# Fitting a nanobody to a YdhG-like domain

How does a binder grip a surface with little to hold on to? The site on this target, a YdhG-like domain-containing protein from Actinomycetes, centres on a helix rich in alanine. Alanine offers only a methyl group, so a partner must come close to pack against it, and any hydrogen bond must go to its backbone. Larger nonpolar side chains and a few charged ones surround the helix.

Target sequence: MADRGSKRSKATSAPPPPPKVKPSPNDSHDVVFFRRHADDDPNELAPGMAELESWPKSVRSKVTAVIAAVAGAPPMRFSGGGYWEAMKGDMKGWFEVRVDGPNREHFRLFCLLDYEAVDDNGDPVGKPYLTIIDGRRKAFKTTISAAEYAKVSALGDEYKRRNPRSVV

Starting nanobody: QVQLQESGGGLVQAGGSLRLSCAASGYTVSTLDHAWYRQAPGKEREFVAAILRGGDTLYADSVKGRFTISRDNAKNTVYLQMNSLKPEDTAVYYCAAYQLVNYRLYLYWGQGTQVTVSS

Structure prediction before any mutation:
Amino acid sequence: MADRGSKRSKATSAPPPPPKVKPSPNDSHDVVFFRRHADDDPNELAPGMAELESWPKSVRSKVTAVIAAVAGAPPMRFSGGGYWEAMKGDMKGWFEVRVDGPNREHFRLFCLLDYEAVDDNGDPVGKPYLTIIDGRRKAFKTTISAAEYAKVSALGDEYKRRNPRSVV
Amino acid sequence: QVQLQESGGGLVQAGGSLRLSCAASGYTVSTLDHAWYRQAPGKEREFVAAILRGGDTLYADSVKGRFTISRDNAKNTVYLQMNSLKPEDTAVYYCAAYQLVNYRLYLYWGQGTQVTVSS
Repeated sequence: MADRGSKRSKATSAPPPPPKVKPSPNDSHDVVFFRRHADDDPNELAPGMAELESWPKSVRSKVTAVIAAVAGAPPMRFSGGGYWEAMKGDMKGWFEVRVDGPNREHFRLFCLLDYEAVDDNGDPVGKPYLTIIDGRRKAFKTTISAAEYAKVSALGDEYKRRNPRSVV
Repeated sequence: QVQLQESGGGLVQAGGSLRLSCAASGYTVSTLDHAWYRQAPGKEREFVAAILRGGDTLYADSVKGRFTISRDNAKNTVYLQMNSLKPEDTAVYYCAAYQLVNYRLYLYWGQGTQVTVSS
């Protein structure tokens, strides 16, 4: 994200660049979508984006609002509503956006917080990422299977294997 | 340039009401999404409510049924109507404007307004 135009006032002419440092969990996060690298998927699918785009408009709007609120808080300081939860068990270290939709369905977007992303020069990116990896929809009173969670986790491993990250 | 100015905070007794205003300048309020956050002393910042460009709203569970976010395009202002206030609602309330453009989040914050709810 360009920290743009909201703060045009004063940057003086450039002193020497400071040493590059990793972004802090206390910084607002850039929202990015994992995109599968061409070496893993010649179609370069962005699974979380594809899922989100398939969801009802009302759900997409709510999910987008939750994501924006969490990213800006920042994520580790967001509390409220049950819309954003740290996951447990085999998915420890993951986060999910939780939104209900029409027709007695639950919607889940699976996210990672990434403080290790680098640019093309190998230097830390300027802001931490809130990375959307994948999503699922499910009927009321059903559960997402361990096999489905394993698929999400594998995409997370694929995302982490590359740096610079493969994102949109 | 996007600027946000909150007002309407103050001291109120439990059970009372306040309306916070977030006056926007430098842009047309209907072109961005907005949210209210709050932060009590020694606690983390907490999401309160959001209103999207299309008018859809989202609320934290702790405020559902008591708080209402709204927008008045003619006044270029976002509001938070807070009813049935409790001492635990005491916090500095921040207005934020945000948008997701080319999958990048842009965020703009106001300075905050203090709300104090006495028991």

Residues are numbered sequentially along each chain, not by an antibody scheme. Every structure and every change in binding described here is computed, not measured.

At the start, the nanobody meets the helix with Leu52 on target Ala65, Leu58 on target Val66, and Tyr98 and Leu105 on target Ala68. Its framework takes part too, with Tyr37 and Phe47 against target Ala69. Each trial edits the working design, the best one so far, and is compared with it.

## Trial 1: Y98W/L105M

Our model suggests that Y98W/L105M has little effect on recognition of the target. Both positions are in CDR3. Tyr98 rests on target Ala68, and the larger tryptophan reaches Ala65 as well. Met105 covers target Val31 and Ala68, just as leucine does. The binder shifts, but one set of largely nonpolar contacts seems to replace another of similar worth. Neither edit is kept.

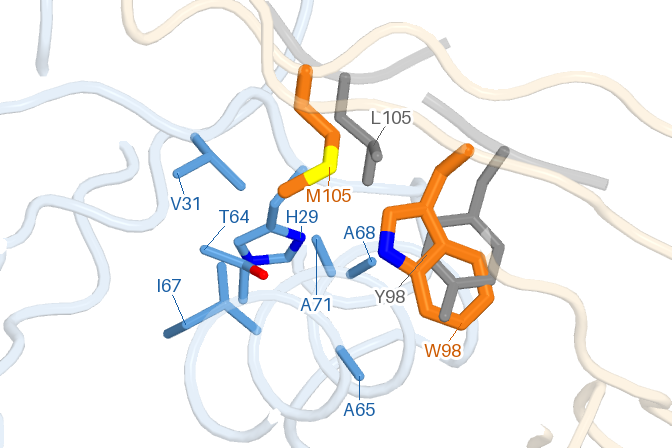
Y98W/L105M near target Val31, Ala65 and Ala68, with old side chains in gray, new ones in orange and target residues in blue. The close-ups each come from a single predicted structure, whose polar contacts are dashed; the discussion ignores those that don't recur across predictions.

## Trial 2: L52Q

The thing to know about L52Q is that it leaves the predicted interaction about where it was. In CDR2, Leu52 lies against target Ala65, whereas glutamine meets Ser61, one helical turn away. Trading a small nonpolar contact for one between polar residues appears to be an even exchange. The working design retains Leu52.

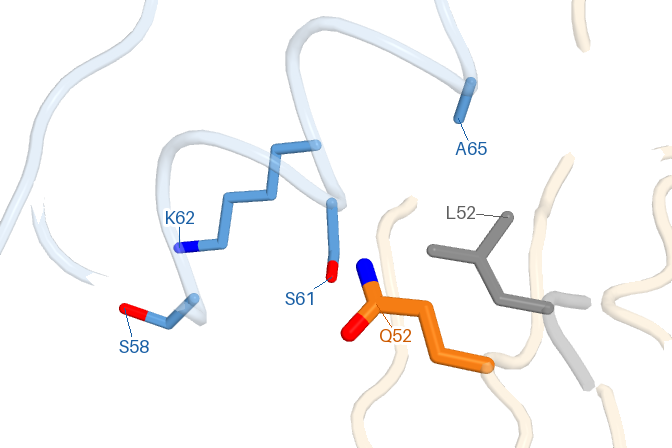
L52Q beside target Ser61, Lys62 and Ala65.

## Trial 3: L52K/G54S/L58M

L52K/G54S/L58M is expected to leave the nanobody binding far less tightly. Before these CDR2 edits, Leu52 touches target Ala65, Leu58 touches target Val66 and Tyr83, and Gly54 has no lasting partner. The variant cannot be placed reliably on the target, so its contacts are unknown. Lys52 might be repelled by the target's nearby Lys62, but the trial does not separate the three edits. All are discarded.

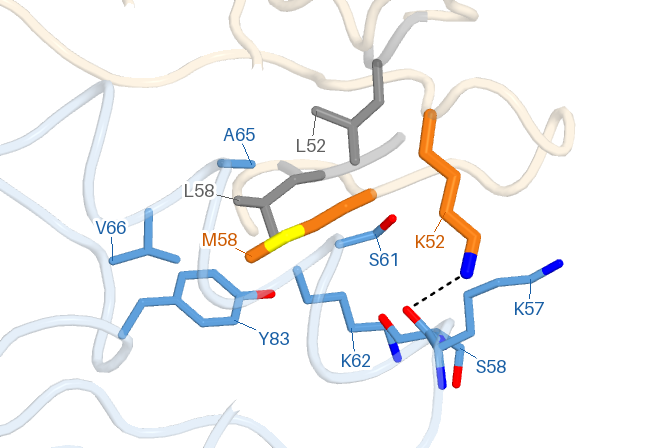
L52K and L58M with target Lys62, Ala65, Val66 and Tyr83.

## Trial 4: A50Y/L58Y/Y108L

Our model suggests that A50Y/L58Y/Y108L severely hinders recognition of the target. Of the original residues, only Leu58 holds steady contacts, with target Val66 and Tyr83. Ala50 in CDR2 and Tyr108 in CDR3 have none. No dependable structure of the new complex emerges. Two added rings may crowd CDR2 against the helix, though the loss of Tyr108 could also matter. The working design is unchanged.

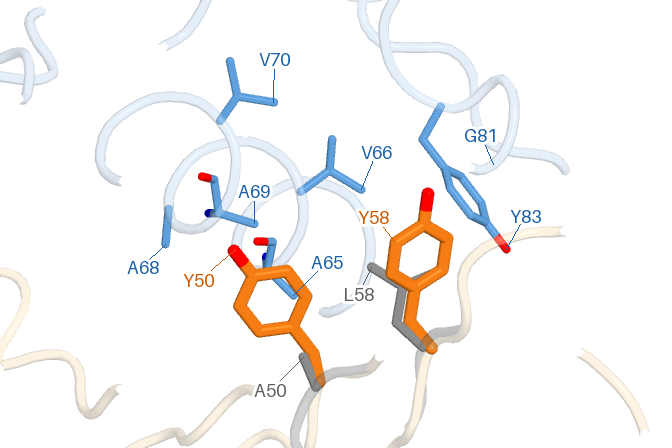
A50Y and L58Y, laid onto the earlier design's pose, near target Val66, Ala69 and Tyr83.

## Trial 5: L52I/L107F

The thing to know about L52I/L107F is that it greatly strengthens the predicted interaction. Ile52 preserves the contact with target Ala65 and adds Lys62. In CDR3, Leu107 only grazes target Met1 and Gly72, while Phe107 settles onto Ala68 and Gly72. A flat ring plausibly suits this patch, where alanine and glycine leave the helix exposed.

The binder also moves, so that its Arg45 forms a hydrogen bond to the backbone of target Gly72 and its Asp61 meets target Ser79. Neither edit can be credited alone, and both enter the working design.

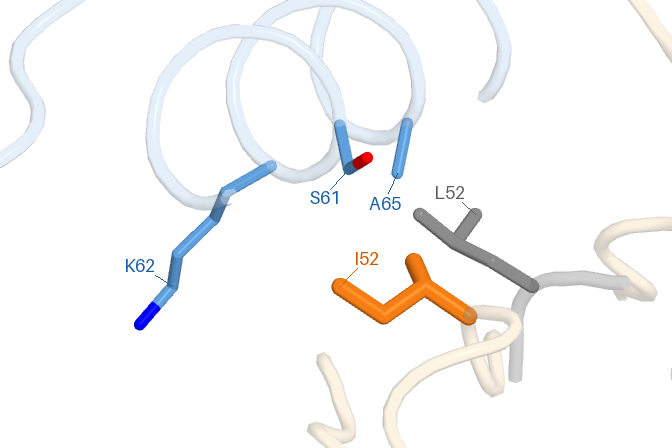
L52I beside target Ser61, Lys62 and Ala65.

## Trial 6: I52Y/Y103L/R104Y

By prediction, I52Y/Y103L/R104Y leaves the binder holding the target far less tightly. In the working design, Ile52 sits against target Lys62 and Ala65. Tyr103 in CDR3 contacts target Phe33, Met49 and Glu53, with a hydrogen bond to the glutamate, while Arg104 has no regular partner.

The variant's position on the target is too uncertain to read. Leucine cannot supply the hydrogen bond of Tyr103, and tyrosine may be too bulky at 52, so either could contribute. The edits are dropped.

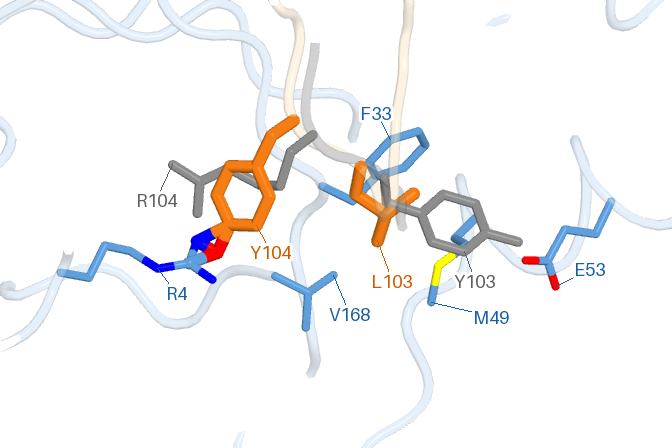
Y103L and R104Y with target Phe33, Met49, Glu53 and Val168.

## Trial 7: Y98F/Q99R/L100W

Our model suggests that Y98F/Q99R/L100W greatly enhances recognition of the target. In this stretch of CDR3, Leu100 touches only target Thr64, whereas Trp100 spans Val31, Thr64 and Ile67. Its broad indole seems well suited to bridging the helix and a neighbouring strand.

Tyr98 lies on target Ala65 and Ala68 and hydrogen bonds to the Ala65 backbone. Phe98 gives up that bond and lies on Ala68 and Ala69. Neither glutamine nor arginine at 99 has a steady contact. As the binder adjusts, Leu58 reaches target Lys62 and Phe107 reaches target Ala71. The gain belongs to the three edits together, and all are carried forward.

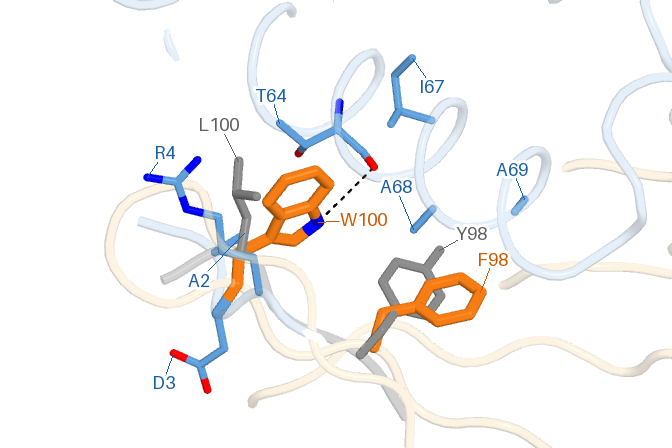
Y98F and L100W with target Thr64, Ile67, Ala68 and Ala69.

## Trial 8: L58M/W100S

The thing to know about L58M/W100S is that it sharply weakens the modelled interaction. Met58 keeps leucine's contacts with target Val66 and Tyr83 and exchanges Lys62 for Ala65. Ser100 loses all of tryptophan's packing against target Val31, Thr64 and Ile67. The binder shifts, and its Asp61 loses a hydrogen bond to the backbone of target Gly81. Removing the indole is the likelier cause, although methionine may share the blame. Neither edit is kept.

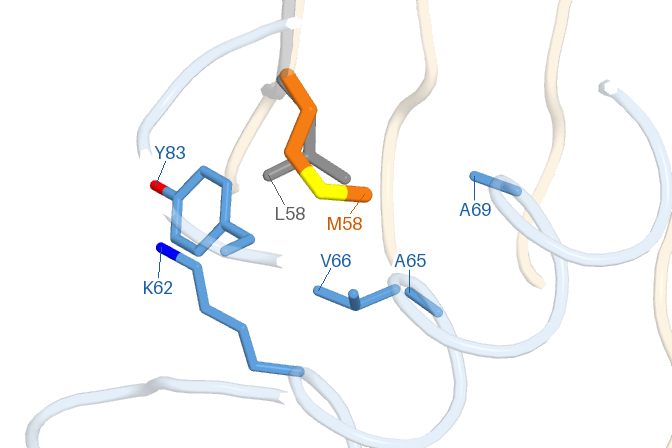
L58M among target Lys62, Ala65, Val66 and Tyr83.

## Trial 9: V101R

V101R is expected to leave the nanobody binding about as tightly as before. Neither valine nor arginine at this CDR3 position makes a lasting contact, although the pose changes. A long, charged side chain is presumably tolerated because it stays clear of the packed interface. Val101 remains.

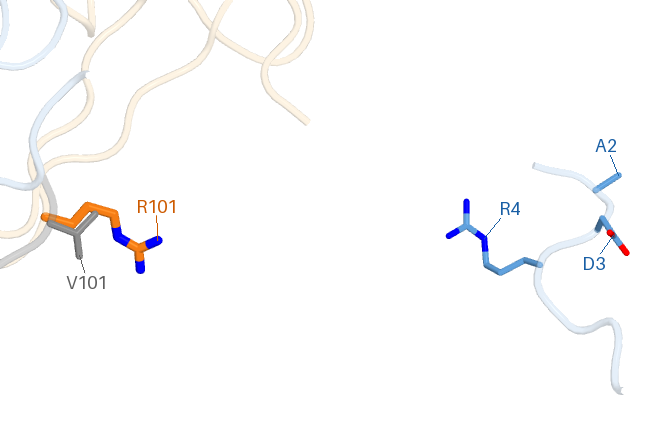
V101R near target Ala2, Asp3 and Arg4.

## Trial 10: L105Y

Our model suggests that L105Y hinders recognition of the target. Tyrosine retains leucine's contacts with target Val31 and Ala68, adds Thr64 and Ile67, and hydrogen bonds to the Thr64 backbone. The binder's Asp33 also reaches target Ala65.

In the shifted pose, however, Trp100 leaves target Val31, Leu58 leaves target Val66, and Asp61 loses its bond to target Gly81. The larger ring appears to win local contacts at the expense of the wider fit, which is why an edit should be judged across the whole interface. Leu105 stays.

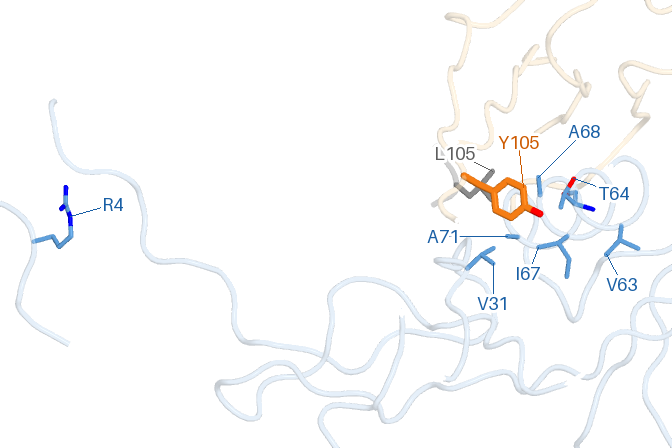
L105Y among target Val31, Thr64, Ile67 and Ala68.

## Trial 11: Y59W

The thing to know about Y59W is that it leaves the predicted interaction essentially alone. Either ring at this CDR2 position only brushes the target loop of Ser79, Gly80 and Gly81. The extra aromatic surface apparently finds nothing more to cover, and the edit is not adopted.

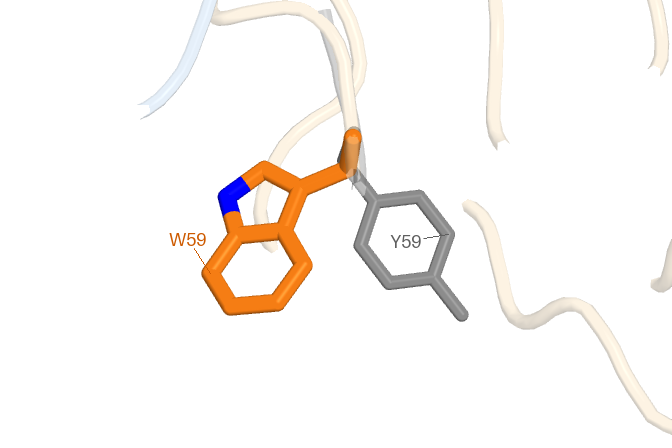
Y59W, with no target residue near enough to be drawn.

## Trial 12: L58Y

By prediction, L58Y leaves the binder gripping the target less tightly. Leucine fits among target Lys62, Val66 and Tyr83, but tyrosine keeps only Tyr83. The binder moves, and its Ile52 also parts from target Lys62. This spot seems to prefer a compact, branched side chain to a ring, which may account for part of the loss in trial 4. Leu58 is retained.

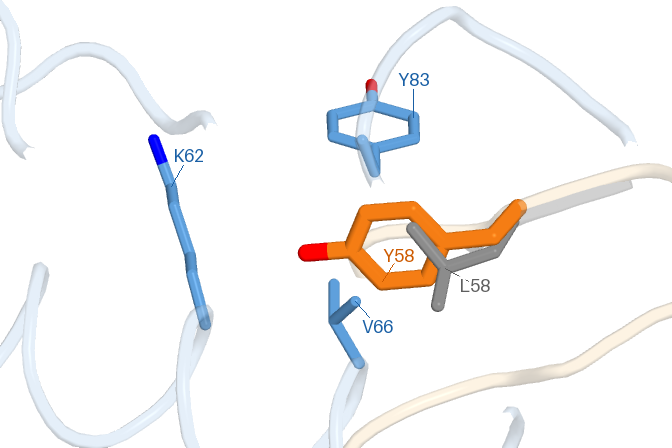
L58Y with target Lys62, Val66 and Tyr83.

## Trial 13: R99H

Our model suggests that R99H strongly hinders recognition of the target. Neither residue touches the target consistently, so direct contacts do not explain the result. The pose does change, separating Leu58 from target Lys62 and Phe107 from target Ala71. Arginine may help through its charge or by shaping CDR3, and it stays in the working design.

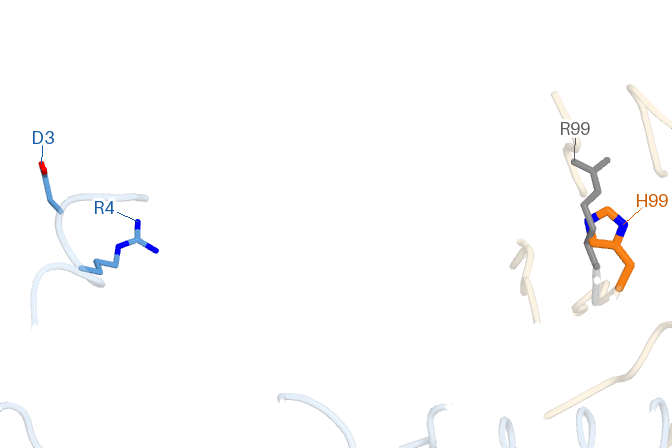
R99H near target Asp3 and Arg4.

## Trial 14: Y106K

The thing to know about Y106K is that it strengthens the predicted interaction. This CDR3 position has no steady contact before or after, but the binder settles differently. In the framework, Glu44 gains a backbone hydrogen bond with target Arg77, Glu46 meets the same arginine, and Arg45 meets target Ala73. In exchange, Tyr37 loses its hydrogen bond to the backbone of target Ala69, and Ile52 leaves target Lys62 and Ala65.

The benefit appears indirect, and the contacts do not reveal how lysine brings it about. Lys106 joins the working design.

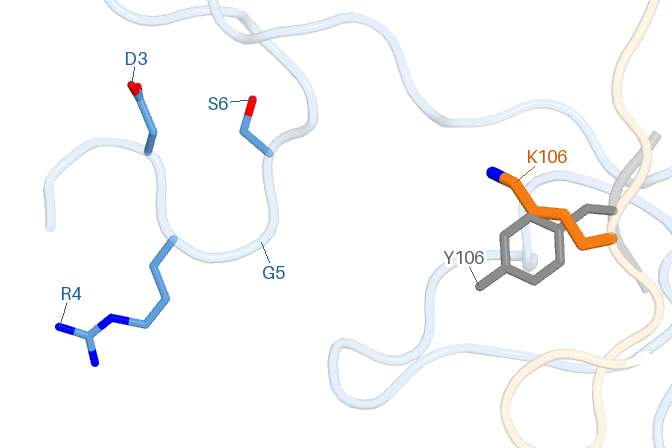
Y106K near target Asp3, Arg4, Gly5 and Ser6.

## Trial 15: G54S/V101K

G54S/V101K is expected to leave the nanobody binding about as tightly. Neither position 54 in CDR2 nor 101 in CDR3 engages the target steadily, with old or new residues. The binder's Thr57 loses a backbone hydrogen bond with target Lys62, at little apparent cost. As in trial 9, a positive charge at 101 brings no evident gain. The edits are left out.

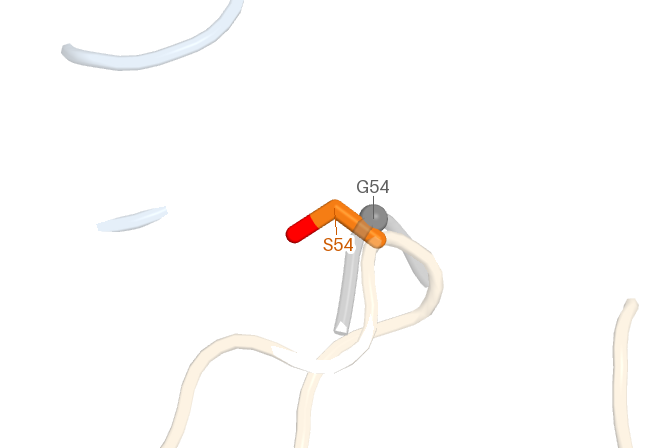
G54S, with no target residue close enough to appear.

## The resulting design

The best design overall comes from trial 14 and carries L52I/Y98F/Q99R/L100W/Y106K/L107F. It is predicted to bind far better than the starting nanobody, and its interface is modelled with confidence.

Final sequence: QVQLQESGGGLVQAGGSLRLSCAASGYTVSTLDHAWYRQAPGKEREFVAAIIRGGDTLYADSVKGRFTISRDNAKNTVYLQMNSLKPEDTAVYYCAAFRWVNYRLKFYWGQGTQVTVSS

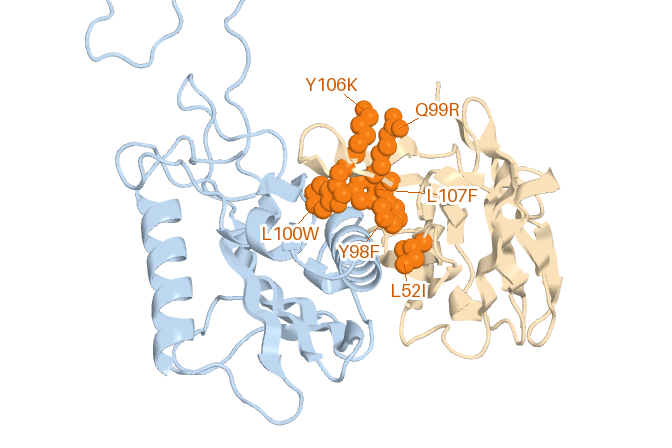
The whole final complex, with the target in pale blue, the binder in pale orange and the side chains that differ from the start as orange spheres.

## What this target wants from a binder

The predictions favor nonpolar side chains, matched in size, along the alanine-rich helix. In the final model, the binder's Phe98 covers target Thr64, Ala65 and Ala68, Phe107 covers target Ala68 and Gly72, and Trp100 bridges target Thr64 to Val31 and Phe33. These rings arrive with other edits, so their individual shares are uncertain. Leucine suits binder positions 58, against target Val66 and Tyr83, and 105, against target Val31, Ile67 and Ala68. The binder's Tyr103 extends the packing to target Met49 and Val168.

Polar contacts surround this core. The binder's Glu46 and Asp56 form salt bridges with target Arg77 and Lys62 respectively, while its Tyr37, Arg45 and Asp61 hydrogen bond to the target's backbone. The predictions also favor Arg99 and Lys106, although neither has a steady partner. Position 52 accepts medium-sized, uncharged side chains, and the edits tried at 59 and 101 make little difference.

The predictions argue against tyrosine at 58 or 105, histidine at 99, and the tested combinations that remove the ring from 100 or 103 or put lysine or tyrosine at 52. They favor added bulk where it covers more of the helix and leaves the existing packing largely intact.